Stepwise substitutions in an antibody Fv modelled against an Arc family DNA-binding protein

The target was an Arc family DNA-binding protein from Periweissella beninensis.

Target sequence: MSDEKRFLLRLSQDLYDQISELARKDHRSVNSYIVNLLAQQLPINNFEDRHIIKQIINGASLDLVNNLVYVNGIYYRFKTDNNLSIDISANYCIVATDGNLLTLQRV

Starting Fv, numbered sequentially along each chain: VH: EVQLVQSGAEVKKPGESLRISCKGSGYTFTSSFSEWVRQMPGKGLEWMGDIFPKYSVITYSPSFQGHVTISADKSISTAYLQWSSLKASDTAMYYCARLSFAGNTPPIYWGQGTLVTVSS VL: DIVMTQTPLSLPVTPGEPASISCKSSQSLLNTQSNIQALTWYLQKPGQSPQLLIYWASNRASGVPDRFSGSGSGTDFTLKISRVEAEDVGVYYCQNRVNLPYTFGQGTKLEIK

The predicted pose of the binder on its target:
Amino acid sequence: MSDEKRFLLRLSQDLYDQISELARKDHRSVNSYIVNLLAQQLPINNFEDRHIIKQIINGASLDLVNNLVYVNGIYYRFKTDNNLSIDISANYCIVATDGNLLTLQRV
Amino acid sequence: EVQLVQSGAEVKKPGESLRISCKGSGYTFTSSFSEWVRQMPGKGLEWMGDIFPKYSVITYSPSFQGHVTISADKSISTAYLQWSSLKASDTAMYYCARLSFAGNTPPIYWGQGTLVTVSS
Amino acid sequence: DIVMTQTPLSLPVTPGEPASISCKSSQSLLNTQSNIQALTWYLQKPGQSPQLLIYWASNRASGVPDRFSGSGSGTDFTLKISRVEAEDVGVYYCQNRVNLPYTFGQGTKLEIK
């Protein structure tokens, strides 16, 4: 089951070349790099549709390579509230947000 | 042992201000949610909102946003519920509750409640 | 708002017999991020504050007797008491914790007899 939308994105060659080189240096696909950039720019502004405080995230769903998690249709960056690394076998509670950055507390 | 101790019962008149308190002990207050729940006389429970003190994250139920203020004082592990101008319809029992999944079971503990009576 | 509907609203039970309380939600309580059913059960005994019984639909809180069990998923949840005891009297509430506001059911009053 996929909750992904596919569409054609047109970029200038110059922009594509820049993104492609940055993605390569960061050891990511072009798609992953673009998704990460877009996620960093999408702040949460709508209380009713995008309120995520107290949501529980399975550690296995956290993308540790790209530092992203997909919540309610939006990619967010994350950190732990105690600076410990993510245990993929654990669950995490969202206890704070700062723009598209989530603070996670281990459950 | 986790404990939540609330301030004593209040008898107030319409238009007066009030702040009631909930002091938590036996857990890390700043890293737990402190929630407020209203129970009107003879009625069920209504979630009002909460605070996560470490990051000062406050969330209100839409029904209570603008009508009450939730706050906390981390230095004394105390959460507050406050009205600037009470109405007779604010007469109710008010409970605080602590929510945390971080290494604790049960994840939810309740205070003993604070009865607020507002009458002319 | 997610509407939580409990049935029955009044539940007289003979001691030693089972009891069952239904809680239906107007929307799914499944948290798809963690596959958790975000449904909580409480008991409010006469003159007392509520106490946690079950969280995440089926997890019994520490110190809660094993005669209490919770089940269900999506929009349909059940609290069962295998053998009712006198100390079980009070009002039982379910609560949605999947989305704001975290609404409660109307309560089910369990009484002996």

Nothing was measured in the laboratory; all structures and outcomes were computed predictions.

The first step made the heavy-chain swaps Phe52Tyr and Thr59Leu in the starting design, the initial template. Phe52 had rested against target Val95, while Thr59 had no steady contact. According to the prediction, the pair made the binder worse at holding the target. Tyr52 added a hydrogen bond to target Gln105 and Leu59 met target Ile53 and Lys54, so the contacts did not explain the loss.

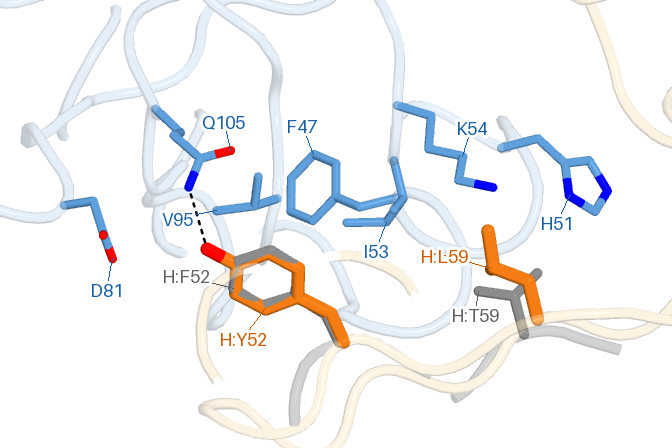
Heavy-chain Phe52Tyr and Thr59Leu, with old side chains gray, new ones orange, and target residues including Ile53, Lys54, Val95 and Gln105 blue. These views use one predicted model apiece and draw its polar contacts as dashes; the description keeps to bonds found in a majority of the models.

Step 2 combined light-chain Ser34Asp and Leu100Phe. Ser34 had touched target Ile56 and hydrogen-bonded to its backbone, and Leu100 had lain against target His51. All told, the variant was predicted to bind far more weakly. It could not be placed reliably, although a carboxylate would plausibly be a poor substitute for a hydroxyl bonded to backbone.

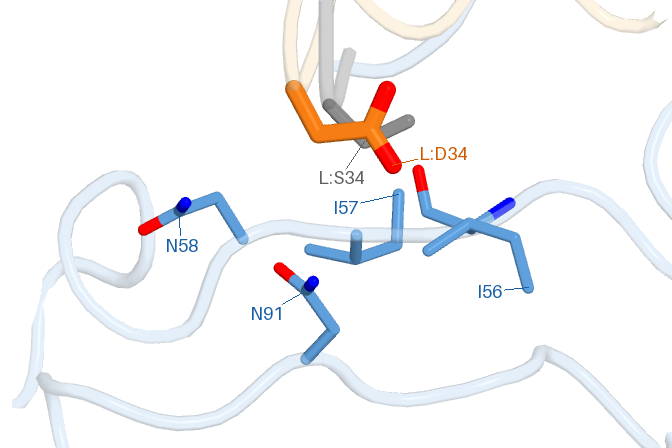
Light-chain Ser34Asp with target Ile56, Ile57, Asn58 and Asn91.

Step 3 paired heavy-chain Phe33Met with light-chain Ser34Glu. Phe33 had covered target Ile53, Lys54 and Val95, and Ser34 had bonded to target Ile56. This binder was a much weaker predicted hit than the template. Its binding geometry was uncertain; losing the ring, replacing the serine or both could have been responsible.

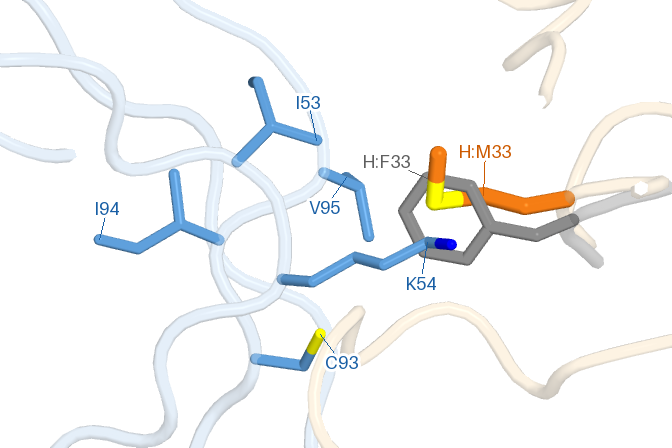
Heavy-chain Phe33Met, overlaid on the earlier pose, with target Ile53, Lys54 and Val95.

Step 4 introduced heavy-chain Leu99Arg and light-chain Ser34Asn, at positions contacting target Lys54 and Ile56, respectively. The expectation from the model was that these swaps greatly weakened binding. No dependable pose emerged. Arginine may have repelled the target lysine, and even a neutral amide may have fitted the serine's site poorly.

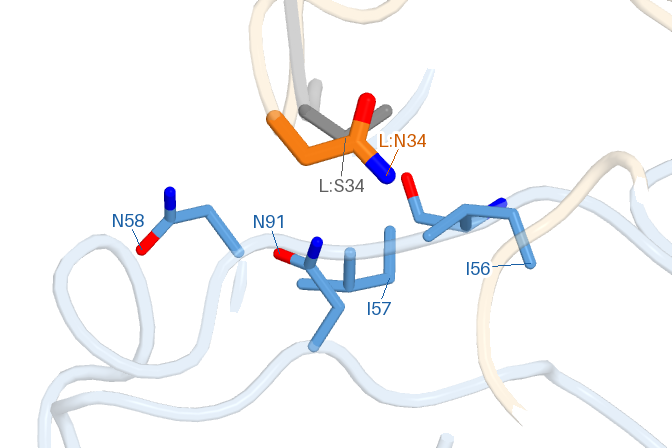
Light-chain Ser34Asn, overlaid on the earlier pose, with target Ile56, Ile57 and Asn58.

Step 5 made light-chain Gln33Asn and Tyr102Glu. Gln33 had touched target Ile57 and bonded to the backbones of target Asn58 and Tyr70, while Tyr102 had leaned on target Lys54. The prediction made this binder better at holding the target, and it became the template. Asn33 lost only the Tyr70 bond, and Glu102 added a salt bridge to target Lys54. Elsewhere, heavy-chain Lys54 exchanged its bond to the target Asp81 backbone for a salt bridge and bonded to target Asn82, and heavy-chain Tyr55 also bonded to Asp81. Better charge pairing was a likely reason, though neither swap was tested alone.

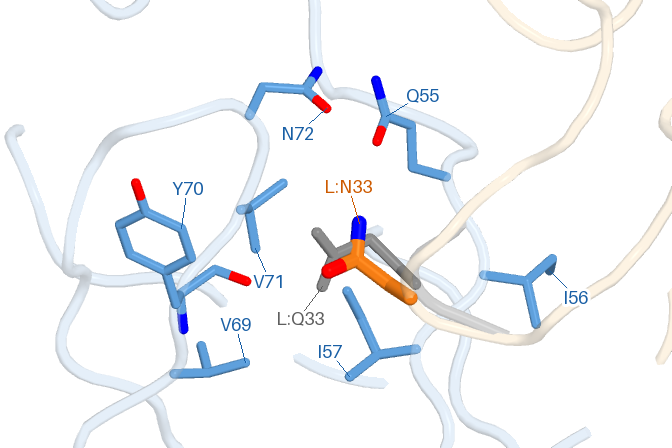
Light-chain Gln33Asn with target Gln55, Ile57 and Tyr70.

Step 6 combined heavy-chain Phe33Arg and Phe52Tyr. Both rings had contacted target Val95, with Phe33 also reaching target Ile53 and Lys54. Overall, the variant bound far more weakly in the model. The pose shifted, Arg33 lay near target Lys54, and the salt bridges from heavy-chain Glu35 to that lysine and from heavy-chain Lys54 to target Asp81 disappeared. Charge repulsion probably contributed, and a bond from Tyr52 to target Gln105 did not compensate.

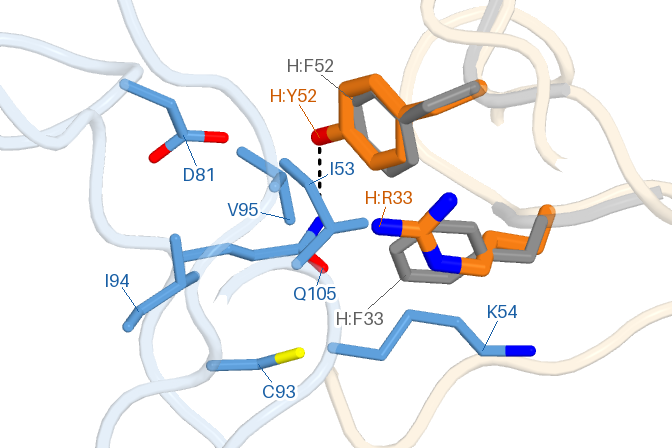
Heavy-chain Phe33Arg and Phe52Tyr with target Ile53, Lys54, Val95 and Gln105.

Step 7 made heavy-chain Phe52Lys and Ala102Asn. Phe52 had sat on target Val95, and Ala102 had grazed target Gln105, Arg106 and Val107. The result was a far weaker computed hit than the template. Lys52 kept the Val95 contact and bonded to Gln105, but Asn102 made no lasting contact and the heavy-chain hydrogen bonds to target Asp81 and Asn82 were lost. The ring may have helped to position its loop.

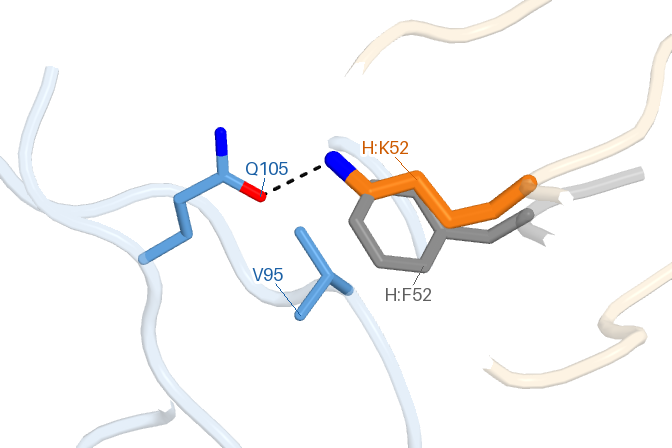
Heavy-chain Phe52Lys with target Val95 and Gln105.

Step 8 paired heavy-chain Phe52Arg, at the target Val95 contact, with heavy-chain Phe101Tyr, whose original ring lay on target Ile56 and Val107. These swaps were expected to weaken binding greatly. Tyr101 kept both contacts. Arg52 formed a salt bridge with target Asp81, while heavy-chain Lys54 lost its own, suggesting that the arginine displaced an existing partner.

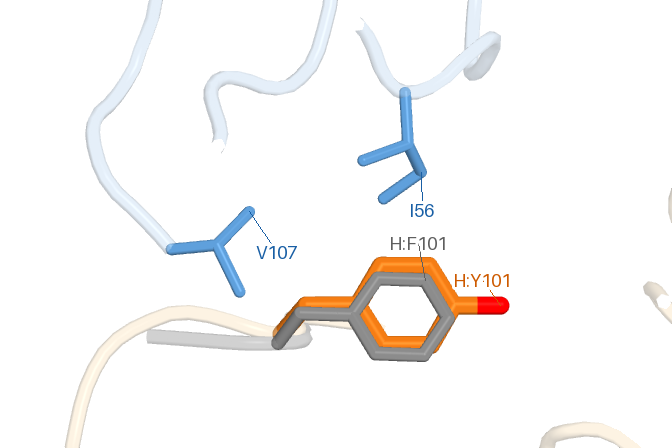
Heavy-chain Phe101Tyr with target Ile56 and Val107.

Step 9 introduced heavy-chain Ser31Asn and light-chain Leu100Ile. The Ser31 backbone had bonded to target Gln105, and Leu100 had brushed target His51, Ile53 and Lys54. According to the prediction, the binder was no better or worse at holding the target, and the template stayed. Asn31 preserved the bond, consistent with its needing no particular side chain, and Ile100 settled against His51 without evident benefit.

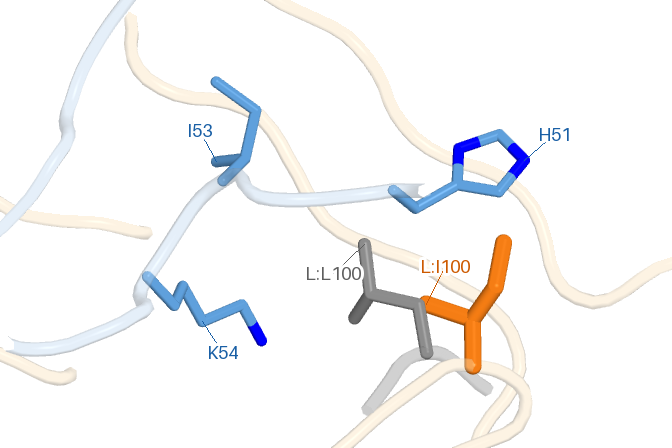
Light-chain Leu100Ile with target His51, Ile53 and Lys54.

Step 10 made heavy-chain Lys54Tyr and Val57Ile. The lysine had engaged target Asp81 and Asn82, and the valine had touched target Ile53 and Ala96. All told, the variant was modelled as binding much more weakly. The isoleucine retained the valine's contacts, whereas Tyr54 found no steady partner, pointing to the lost salt bridge and hydrogen bond as the likelier cause.

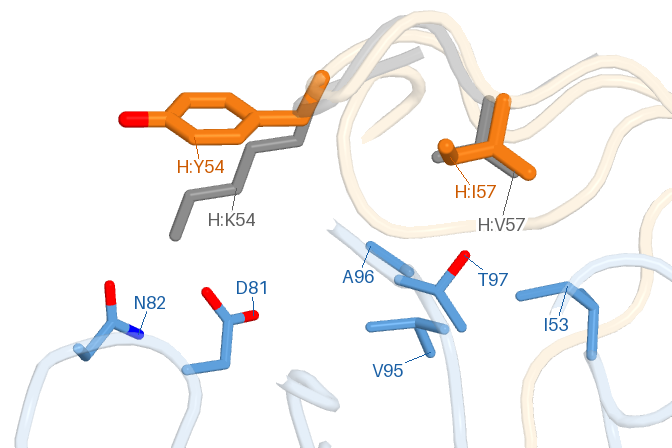
Heavy-chain Val57Ile and Lys54Tyr with target Ile53, Asp81, Asn82 and Ala96.

Step 11 combined heavy-chain Val57Thr and Gly103Asn. Val57 had touched target Ile53 and Ala96, while Gly103 had no stable contact. This binder was a stronger predicted hit than the template and replaced it. Thr57 stayed against Ile53 and bonded to the backbone of target Val95, while Asn103 only grazed target Val107. Heavy-chain Phe33 and Phe52 gained contacts with target Cys93 and Gln105, respectively. Threonine plausibly helped by offering a hydroxyl within a valine-like shape, although Asn103 may also have contributed.

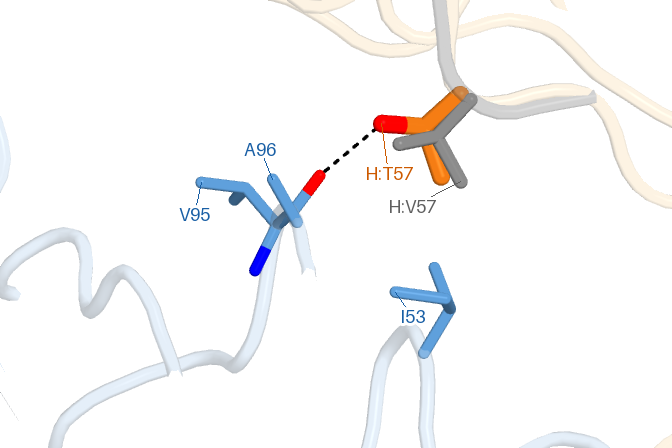
Heavy-chain Val57Thr, the old binder overlaid on the new pose, with target Ile53, Val95 and Ala96.

Step 12 made heavy-chain Phe101Tyr and Pro107Ile. Phe101 had contacted target Ile56, Cys93 and Val107, and Pro107 had no persistent partner. The swaps were expected to strengthen binding, and both entered the template. Tyr101 kept the same neighbours and Ile107 gained none, so the contacts did not explain the gain. The result did suggest that Phe52Arg had been the main liability in step 8.

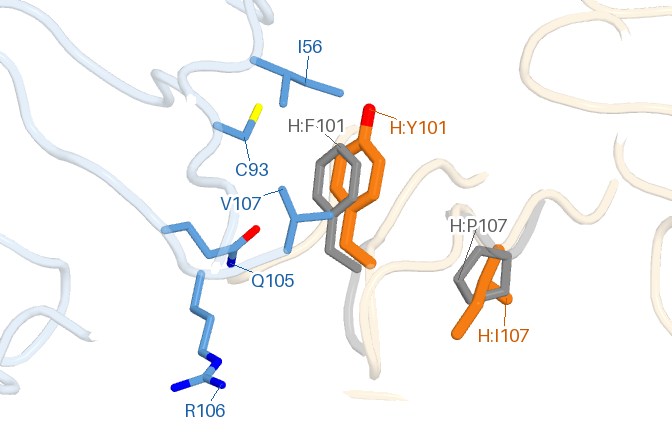
Heavy-chain Phe101Tyr and Pro107Ile with target Ile56, Cys93 and Val107.

Step 13 introduced heavy-chain Asp50Lys and Tyr55Trp. Asp50 had formed a salt bridge with target Lys54; Tyr55 had bonded to target Asp81 and lain against target Val95, Ala96 and Thr103. In the prediction, the pair made the binder far worse at holding the target. No reliable placement was obtained. Reversing a charge beside the target lysine was a likely cause, and the bulkier tryptophan may have added to it.

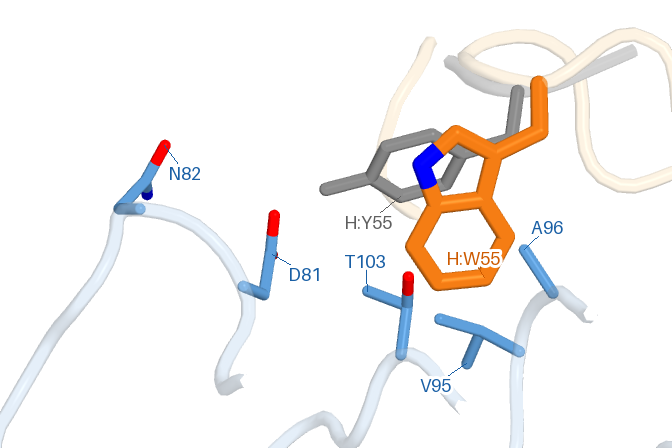
Heavy-chain Tyr55Trp, overlaid on the earlier pose, with target Asp81, Val95, Ala96 and Thr103.

Step 14 paired heavy-chain Tyr101Ile and Asn104Ile. Tyr101 had spanned target Ile56, Cys93 and Val107, while Asn104 had bonded to target Asn91 and, backbone to backbone, to Val107. Taken together, the variant was computed to bind far more weakly. Ile101 reached only Cys93 and Ile104 lost both bonds, which probably loosened the loop's hold on the target's C-terminus.

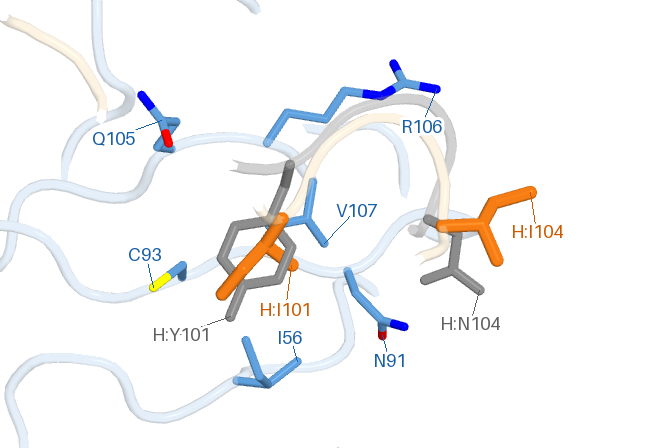
Heavy-chain Tyr101Ile and Asn104Ile with target Ile56, Asn91, Cys93 and Val107.

Step 15 combined the heavy-chain reversion Thr57Val with light-chain Leu100Ser. Thr57 had touched target Ile53 and bonded to the target Val95 backbone; Leu100 had skimmed the region around target His51. This binder was a weaker modelled hit than the template. Val57 lacked the bond, Ser100 made no steady contact, and light-chain Asn33 lost its backbone bond to target Asn58. This supported a role for the threonine hydroxyl without isolating it.

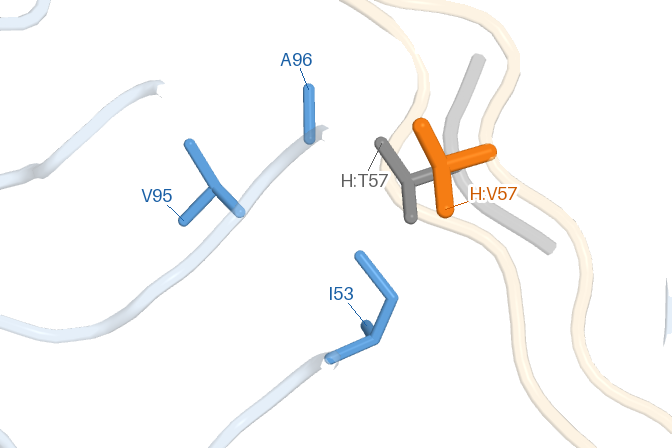
Heavy-chain Thr57Val with target Ile53, Val95 and Ala96.

Step 16 made heavy-chain Tyr101Gly and light-chain Asn33Ser. Tyr101 had covered target Ile56, Cys93 and Val107, and Asn33 had engaged target Gln55, Ile57 and Asn58. The expectation was that the pair weakened binding. Gly101 merely brushed Val107, and Ser33 lost the Gln55 hydrogen bond. Either loss could have mattered, while new contacts between heavy-chain Asn104 and target Asn91 may have kept the decline smaller than in step 14.

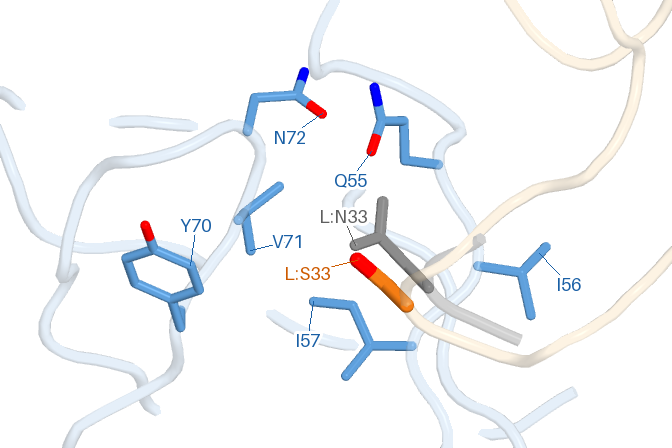
Light-chain Asn33Ser with target Gln55, Ile56 and Ile57.

Step 17 introduced heavy-chain Thr57Trp and Ala102Met. Thr57 had contacted target Ile53 and Val95, and Ala102 had lightly touched target Val107. According to the prediction, the swaps made the binder worse at holding the target. Trp57 lay against target Ile53, Ala96 and Thr97 without the Val95 backbone bond, and Met102 found no steady partner. The salt bridge to target Asp81 and neighbouring hydrogen bonds also vanished, perhaps because the large ring displaced its loop.

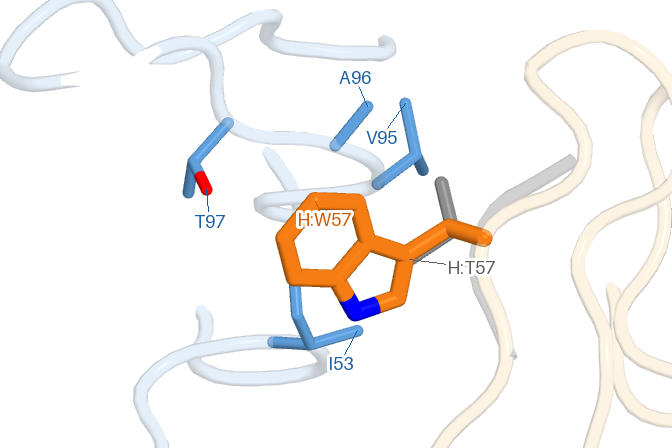
Heavy-chain Thr57Trp with target Ile53, Val95, Ala96 and Thr97.

Step 18 paired heavy-chain Tyr101Met with light-chain Ser34Tyr. Both old residues had touched target Ile56, with Ser34 bonding to its backbone and Tyr101 extending to target Cys93 and Val107. All told, the variant was predicted to bind far more weakly. Met101 retained only Val107, while Tyr34 touched Ile56 and target Asn91 without the hydrogen bond. Light-chain Ile36 also left Ile56, and heavy-chain Asn104 lost its bond to Val107, suggesting a poorer fit across this patch.

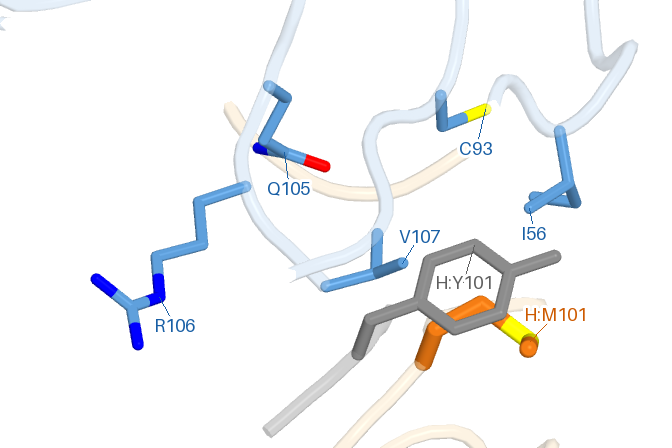
Heavy-chain Tyr101Met with target Ile56, Cys93 and Val107.

The best design was the template from step 12, which was predicted to bind far better than the start, with a confidently modelled interface. It carried heavy-chain Val57Thr, Phe101Tyr, Gly103Asn and Pro107Ile, and light-chain Gln33Asn and Tyr102Glu.

Final Fv: VH: EVQLVQSGAEVKKPGESLRISCKGSGYTFTSSFSEWVRQMPGKGLEWMGDIFPKYSTITYSPSFQGHVTISADKSISTAYLQWSSLKASDTAMYYCARLSYANNTPIIYWGQGTLVTVSS VL: DIVMTQTPLSLPVTPGEPASISCKSSQSLLNTNSNIQALTWYLQKPGQSPQLLIYWASNRASGVPDRFSGSGSGTDFTLKISRVEAEDVGVYYCQNRVNLPETFGQGTKLEIK

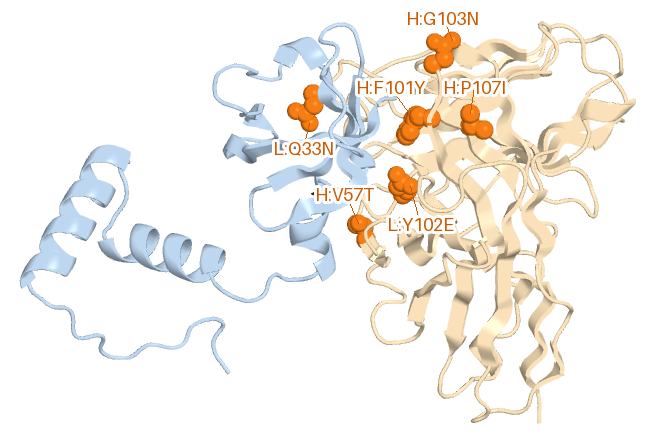
The final complex, with the target pale blue, the binder pale orange and side chains differing from the start as orange spheres.

The predictions favored acidic partners around target Lys54, supplied by heavy-chain Glu35 and Asp50 and light-chain Glu102, and a basic partner for target Asp81, supplied by heavy-chain Lys54. They favored aromatic cover of the hydrophobic strand residues, with heavy-chain Phe33, Phe52 and Tyr55 around target Val95 and heavy-chain Tyr101 across target Ile56, Cys93 and Val107. Small polar residues suited the exposed backbone and amides: heavy-chain Thr57 at target Val95, heavy-chain Asn104 at target Asn91 and Val107, light-chain Ser34 at target Ile56, and light-chain Asn33 at target Gln55 and Asn58.

Because swaps always came in pairs, these individual preferences remained inferences. With that caution, the predictions disfavored adding positive charge near target Lys54, removing the ring at heavy-chain position 33 or 101, enlarging light-chain Ser34, and replacing heavy-chain Lys54 or Phe52, even when a substitute for the latter formed a new polar contact.